# A nanobody against an Actinomycetes IPT/TIG domain-containing protein

The target, an IPT/TIG domain-containing protein from an Actinomycetes bacterium: MEITATREGYATLALLSPATARIHDNVLEPKVALDREKVRAGAKLTVTGAGLTPGDAYALRLWPDELASAVADEFGEIRVRVAIPAAAELGERRIKLVAPDGTVLTATVEVLPAER

The starting nanobody, numbered sequentially like the target: QVQLVESGGGLVQAGDSLRLACAASGITDDIFAMGWFRQAPGKEREYIARISWVFGNTYYADSVKGRYTISRDNAKNTAYLQMNSLKPEDTANYYCAAIDYPGNSTEAGNWDYWGQGTQVTVSS

Modelled complex:
Amino acid sequence: MEITATREGYATLALLSPATARIHDNVLEPKVALDREKVRAGAKLTVTGAGLTPGDAYALRLWPDELASAVADEFGEIRVRVAIPAAAELGERRIKLVAPDGTVLTATVEVLPAER
Amino acid sequence: QVQLVESGGGLVQAGDSLRLACAASGITDDIFAMGWFRQAPGKEREYIARISWVFGNTYYADSVKGRYTISRDNAKNTAYLQMNSLKPEDTANYYCAAIDYPGNSTEAGNWDYWGQGTQVTVSS
Repeated sequence: MEITATREGYATLALLSPATARIHDNVLEPKVALDREKVRAGAKLTVTGAGLTPGDAYALRLWPDELASAVADEFGEIRVRVAIPAAAELGERRIKLVAPDGTVLTATVEVLPAER
Repeated sequence: QVQLVESGGGLVQAGDSLRLACAASGITDDIFAMGWFRQAPGKEREYIARISWVFGNTYYADSVKGRYTISRDNAKNTAYLQMNSLKPEDTANYYCAAIDYPGNSTEAGNWDYWGQGTQVTVSS
């Protein structure tokens, strides 16, 4: 008898069998990254997240503002492009990605004065 | 525009290994994920593997899990597919694909950029 594995539900099945141990190469730890270390006020910044809960809506924040909300895809990933507010406080700032359960992922960026 | 070029295909015997490469060029800054599909004669394109570009997370179809490994070299804008323990059933044209946004990527129609394919033939 030959058992044909389905493509959907793959991660759950992989956790039940040593022969599927390679499924743990999938997302394990929540992570957030920015596409640059420094950004001018008013300019765009790209935020990428992985290891997130599929289907959950994550809030992207730069206190005191919420810059965006994005839903993690079926792989637990997001990509969000946002403009840094023109009035943002300058210097070392924290970009936060906030889960529905309140878990916070943080990345640091230096906000520079806007270009003339 | 992103251009993808596959290499590494060929004729091998059952049990052999092959390593495919897919080099991306053009406007590559926005690549979100790269992946591999294959198409045997008379069949639709089959999802094989996906790698997320920033963090390198990998995902595999059940049909190849345990035998294939996808990897990437961001400095070269290149994805790789290491295929081990090849079987005649793996004979197909192998396509590299890329997307620049999140989404369900197991369906071929959801991928925007494609290579021309590289043939892998596994004889018994």

Every structure and binding outcome described here was predicted by computation, not measured.

## S to N at position 52, Y to F at position 59

With these two CDR2 mutations, the binder was predicted to underperform the starting design. Neither molecule had a reliable pose, so contacts could not explain the difference.

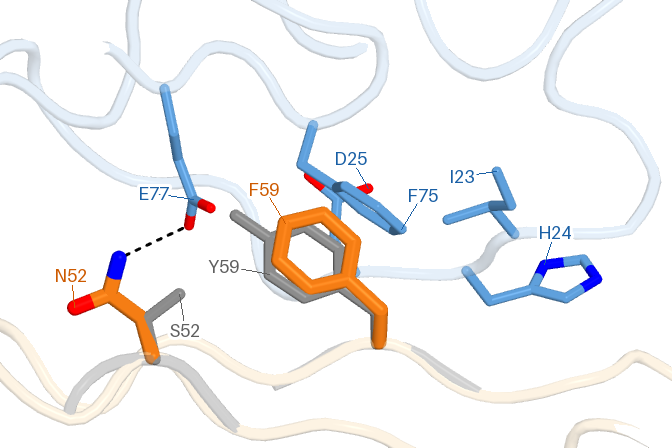
Mutations at 52 and 59 near target F75 and E77, the old binder overlaid on the new pose, with old side chains gray, new ones orange and target residues blue. Each close-up shows one of several predicted models, with close polar atoms joined by dashes; the text goes by what most predictions agree on, which may be fewer bonds.

## D to G at position 30, D to P at position 100

This pair was a predicted winner and became the running best. A credible pose emerged, with G30 in CDR1 grazing target R79 and the backbone of P100 in CDR3 hydrogen-bonding to it. Removing two negative charges may have suited the acidic patch around target E77, and proline may have stiffened the loop.

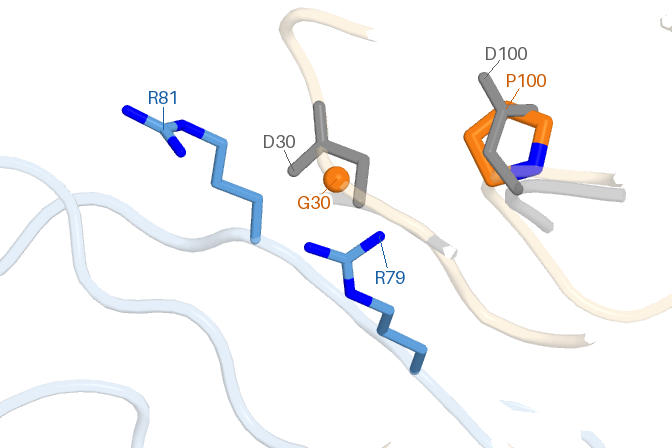
Mutations at 30 and 100 beside target R79 and R81.

## D to N at position 29, N to R at position 57

In the prediction, this mutant looked like a step backward. Binder D29 had made a backbone hydrogen bond with target R79, and N57 had hydrogen-bonded to target E77. Although arginine could in principle pair with that glutamate, no dependable pose remained.

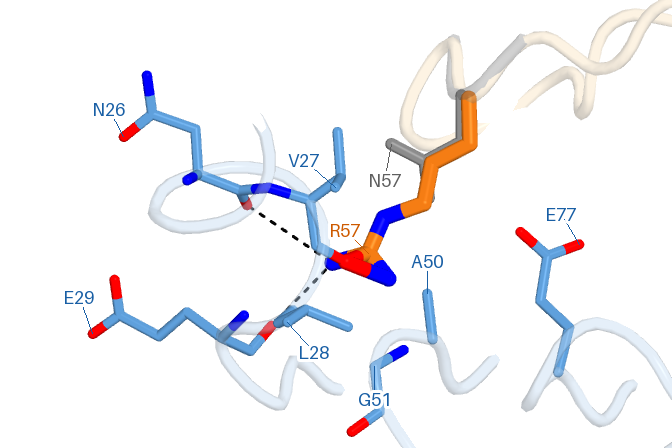
N to R at position 57, near target L28 and E77.

## D to G at position 29, I to P at position 31, S to Q at position 52

For this variant, predicted affinity declined and the pose became uncertain. Binder D29 and I31 had bordered target R79, while S52 had hydrogen-bonded to target E77. Glutamine may have been too long for that bond, or CDR1 may have changed shape.

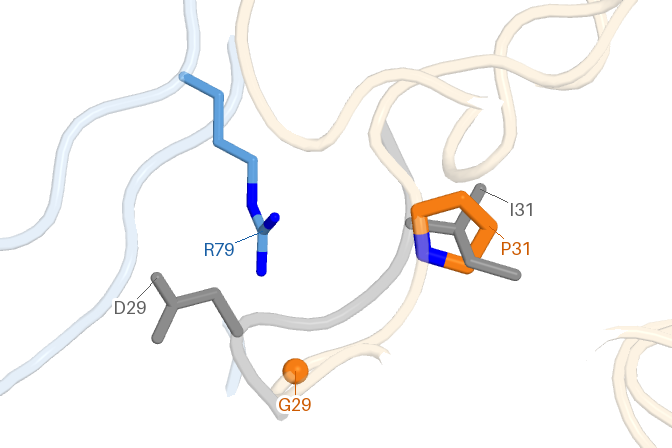
Mutations at 29 and 31 beside target R79, overlaid on the earlier pose.

## R to N at position 50, N to V at position 57

With both mutations included, the binder was expected to fall far short of the running best, and it had no convincing pose. Binder R50 had lain against target F75 and formed a salt bridge with target E77. Short, neutral asparagine could replace neither its reach nor its charge, and valine gave up N57's hydrogen bond to the same glutamate.

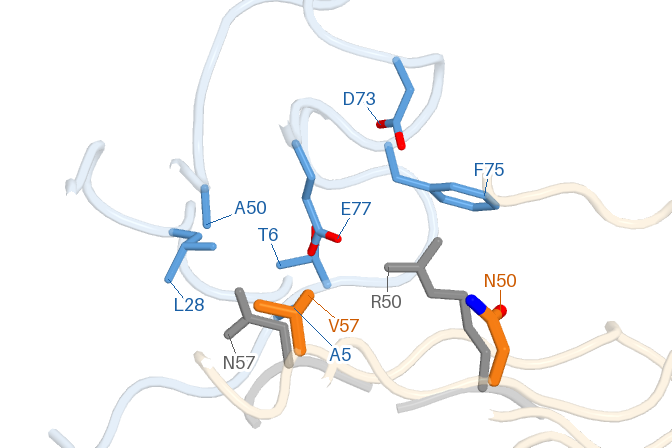
Mutations at 50 and 57 near target F75 and E77.

## G to R at position 30, P to G at position 102

This combination was a heavy predicted loser, with no settled pose. Binder P102 had rested on target D73, I78 and R79, and glycine removed both its ring and its rigidity. Arginine at 30 may also have been repelled by target R79.

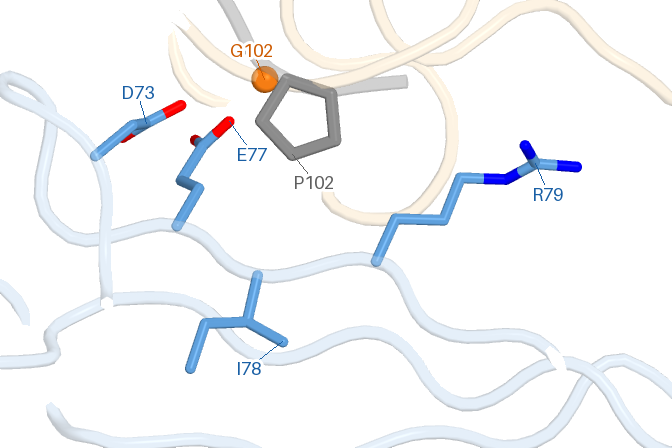
P to G at position 102, beside target D73, I78 and R79.

## F to W at position 32, S to R at position 105

The modelled mutant looked like a long step backward and lacked a reliable pose. Binder F32 had packed against target E77 and R79, and S105 had made a backbone hydrogen bond with target E74. Both replacements were larger, so crowding was a plausible cause.

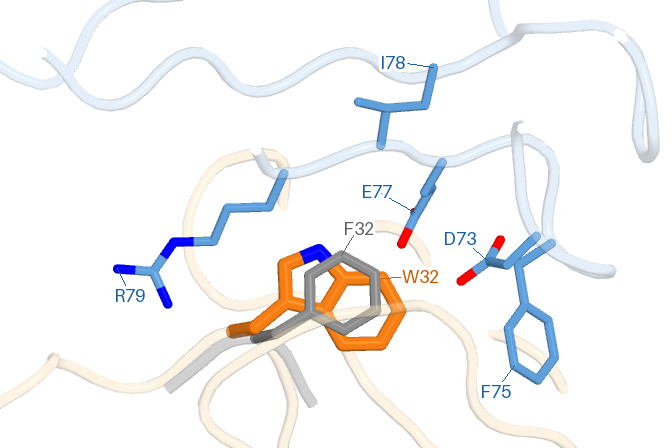
F to W at position 32, near target E77 and R79.

## D to T at position 29, F to L at position 55, S to Y at position 105

Predicted affinity fell sharply, and no trustworthy pose was found. Binder F55 had covered target K31, V32, A33, T48, G49 and A50, a patch of mostly small residues suited to a flat ring. Leucine may have covered it poorly, although the other mutations also altered residues bonded to target R79 and E74.

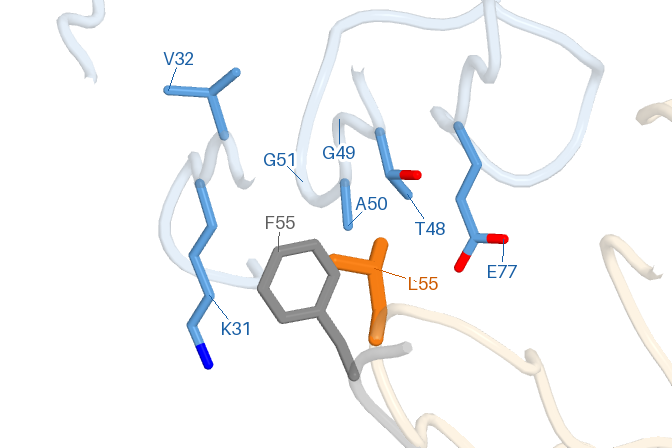
F to L at position 55, near target K31, T48 and A50, overlaid on the earlier pose.

## F to T at position 55, N to D at position 57

Carrying these mutations, the binder was predicted to trail the running best by a wide margin, again without a clear pose. Threonine offered little of F55's nonpolar surface, and aspartate put a negative charge where N57 had bonded to target E77. Either could have been responsible.

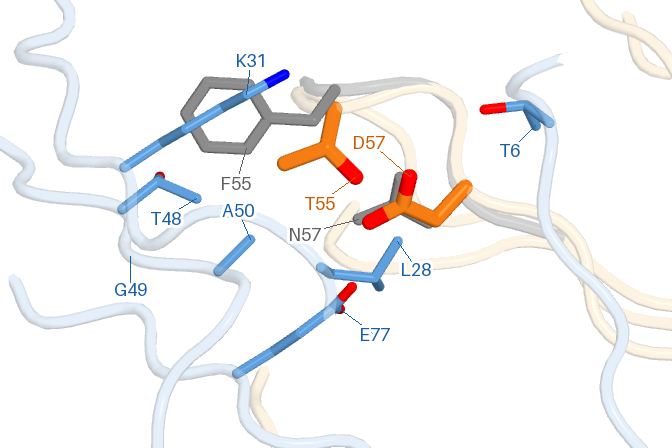
Mutations at 55 and 57 near target T48, A50 and E77, overlaid on the earlier pose.

## G to N at position 56, N to V at position 57

This pair was a big predicted winner and became the running best. Binder position 56, previously without a steady contact, gained a backbone hydrogen bond with target N26. V57 exchanged the hydrogen bond to target E77 for packing against target H24 and E77. Binder T58 also gained hydrogen bonds to target D25 and N26.

Valine favors an extended backbone and may have aligned CDR2 with this target loop. Its earlier poor showing, alongside asparagine at 50, therefore probably owed much to the loss of R50.

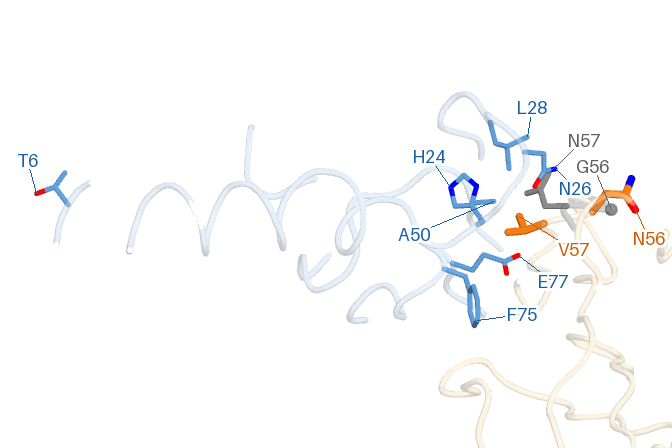
Mutations at 56 and 57 near target H24, N26 and E77.

## F to H at position 32, V to R at position 57, N to S at position 104

This mutant looked like a predicted setback. Binder H32 kept the packing on target E77 and R79 and added a hydrogen bond to E77. R57, however, left target H24 and E77 for L28, and S104 brushed only target E74, where N104 had also brushed D73 and F75.

Binder P102 and G103 gained contacts, but Y59 lost its packing on target I23 and Y60 its backbone hydrogen bond with target D25. The loosening of that edge may have outweighed the gains.

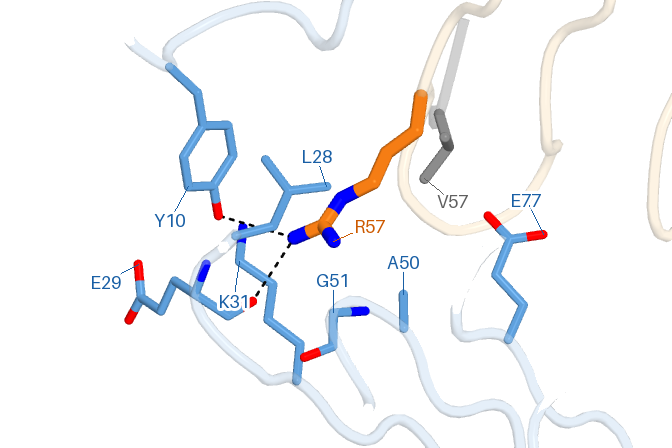
V to R at position 57, near target L28 and E77.

## V to R at position 57, N to T at position 104

For this variant, computed affinity dropped steeply and the pose was no longer reliable. Arginine again replaced the compact valine that had fitted against target H24 and E77. Binder N104 had made only light contacts, but its replacement could also have contributed.

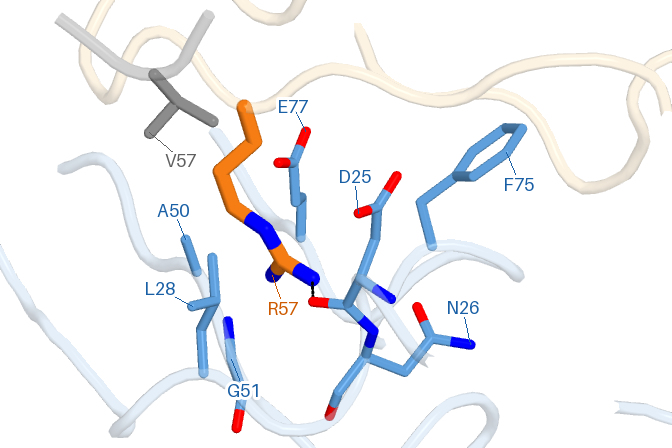
V to R at position 57, near target N26, L28 and E77.

## R to Q at position 50, N to Y at position 104

With these mutations, the binder was expected to do far worse than the running best, and no firm pose emerged. Glutamine could not preserve R50's salt bridge with target E77, while tyrosine may have crowded target D73, E74 and F75.

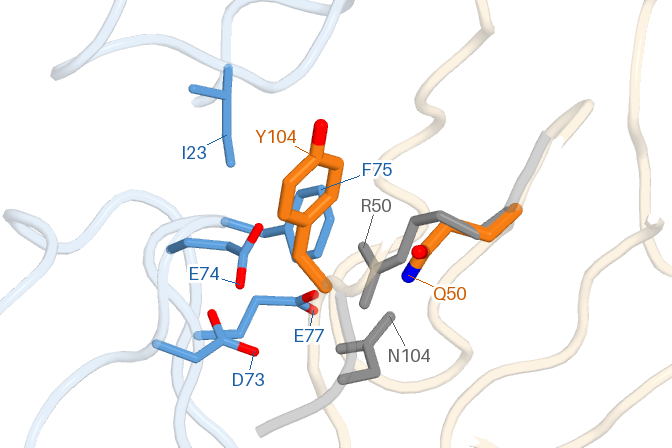
Mutations at 50 and 104 near target E74, F75 and E77, overlaid on the earlier pose.

## V to T at position 57, Y to E at position 59

This combination lost badly in the prediction. Binder T57, though shaped like valine, packed on target L28 instead of H24 and hydrogen-bonded to target E77. E59 kept Y59's contact with target F75 but lost target I23, and binder N56 lost its bond to target N26. A hydrogen bond to the glutamate apparently could not compensate for the lost contacts and an added negative charge nearby.

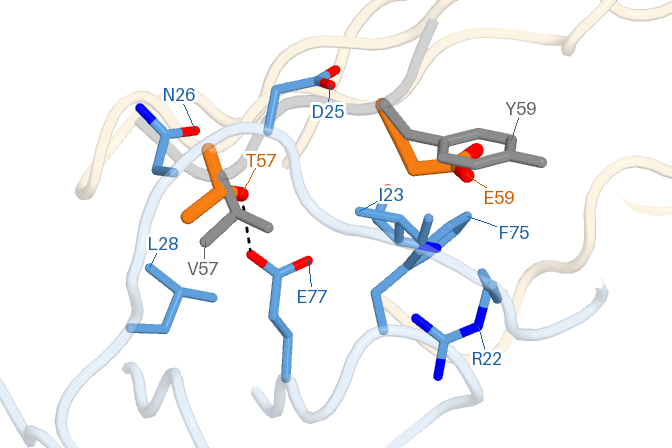
Mutations at 57 and 59 near target I23, F75 and E77.

## F to R at position 32, N to A at position 104

The modelled mutant looked like a major step backward, with no credible pose. Arginine replaced the ring that had lain on target E77 and R79, and may have been repelled by the latter. Alanine also removed N104's polar group near target E74.

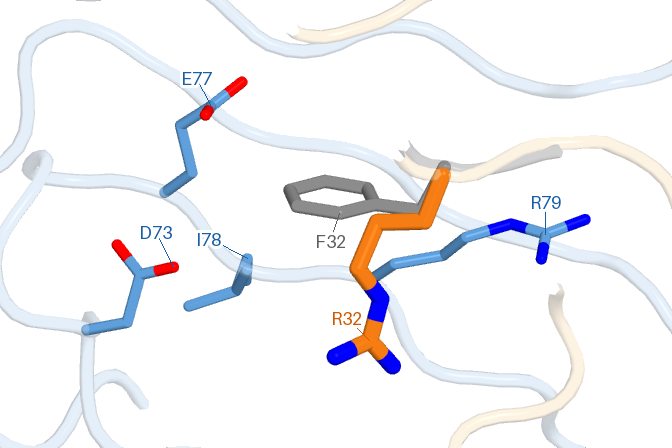
F to R at position 32, near target E77 and R79, overlaid on the earlier pose.

## V to R at position 57, N to S at position 104

Predicted affinity declined greatly. Binder R57 again moved to target L28, and S104 only grazed target E74. Although binder Y59 gained a hydrogen bond to target E77, N56 and T58 lost their backbone bonds to the target's D25–N26 loop. The earlier mutant with these same mutations plus H32 had suffered less, suggesting that histidine softened the loss in that setting.

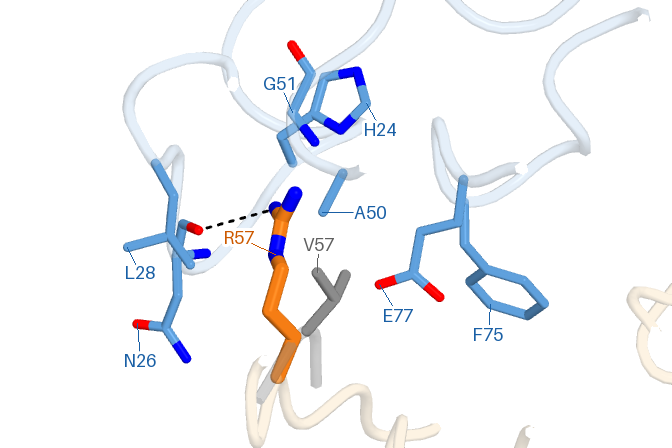
V to R at position 57, near target H24, N26 and L28.

## D to I at position 29, N to F at position 104

With this pair included, the binder was predicted to fall well behind the running best, and its pose was unresolved. In the running best, D29 had a salt bridge with target R81, which isoleucine could not form, as well as its backbone bond with target R79. Phenylalanine at 104 brought a bulky, nonpolar ring toward acidic target D73 and E74.

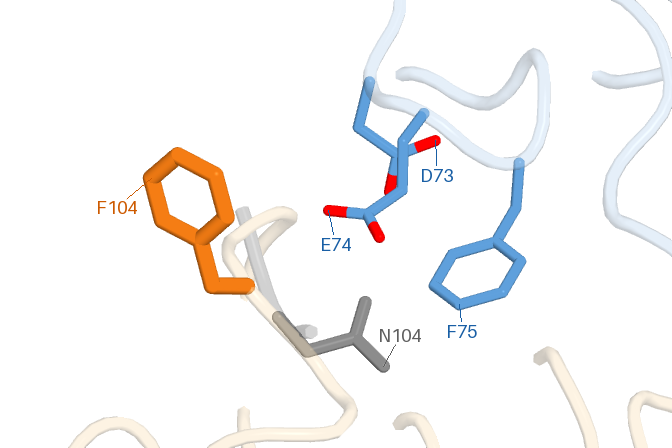
N to F at position 104, near target D73, E74 and F75, overlaid on the earlier pose.

## R to N at position 50, G to R at position 103

This combination was a predicted loser by a large margin and had no dependable pose. The salt bridge from binder R50 to target E77 was again removed. Binder G103 had skimmed target D73, and arginine there offered no rescue despite its complementary charge, perhaps because the loop needed glycine's flexibility.

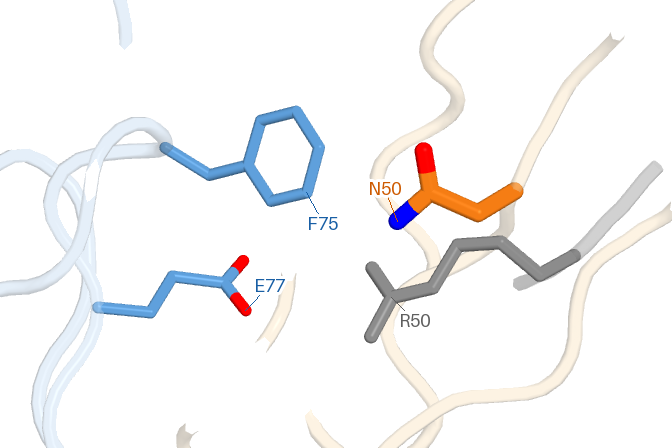
R to N at position 50, beside target F75 and E77.

## N to G at position 56, Y to R at position 101, S to T at position 105

In the prediction, this mutant looked like an improvement, and it became the running best. Binder G56 kept the backbone hydrogen bond with target N26, so that bond did not need asparagine. R101 gave up Y101's packing on target R79 and made no steady contact, while T105 brushed target E74 and F75 as serine had.

Binder G103 gained a backbone hydrogen bond with target D73, and D29 lost its salt bridge with target R81. These exchanges did not clearly explain the gain, and no single mutation could be credited.

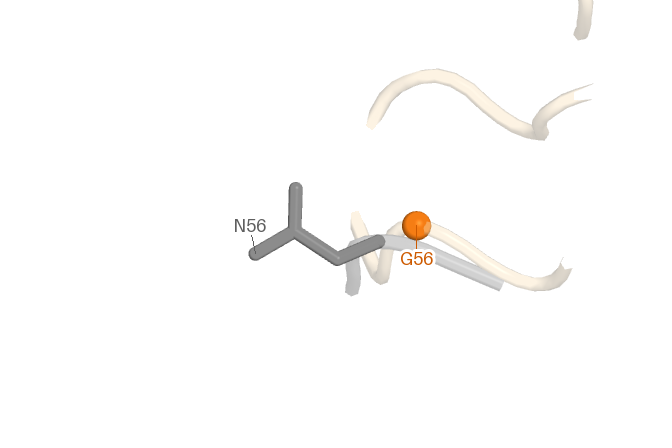
N to G at position 56, with no target residue close enough to be drawn.

## What the predictions favored

That last mutant was the best design overall: QVQLVESGGGLVQAGDSLRLACAASGITDGIFAMGWFRQAPGKEREYIARISWVFGVTYYADSVKGRYTISRDNAKNTAYLQMNSLKPEDTANYYCAAIPRPGNTTEAGNWDYWGQGTQVTVSS

It differed from the start by G30, V57, P100, R101 and T105 and was predicted to bind far better, although its modelled interface was only moderately certain.

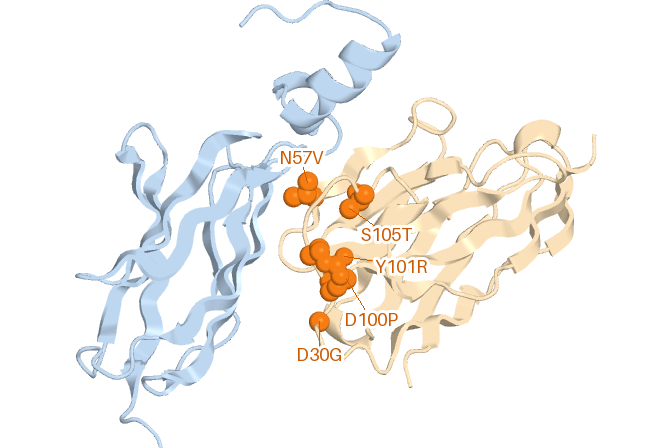
The final complex, with the target pale blue, the binder pale orange and side chains that differ from the start as orange spheres.

The predictions favored a binder organized around target E77, with a long, positive R50 for the salt bridge, a small S52 for a hydrogen bond, and a ring at 32 and a compact, nonpolar V57 for packing. Aromatic F55 covered the target's K31–A33 and T48–A50 patch, and Y59 joined R50 on target F75.

Hydrogen bonds involving the backbone secured the edges. Binder G56, T58 and Y60 held target D25 and N26, binder D29 and P100 held target R79, and binder G103 and N104 held target D73 and E74, with the rigid P102 packed alongside.

The predictions disfavored mutants that neutralized R50, removed the ring at 55, 59 or 102, replaced D29, put arginine or aspartate at 57, or added bulky side chains at 103 to 105. Because mutations always came in groups, these remained inferences about individual positions.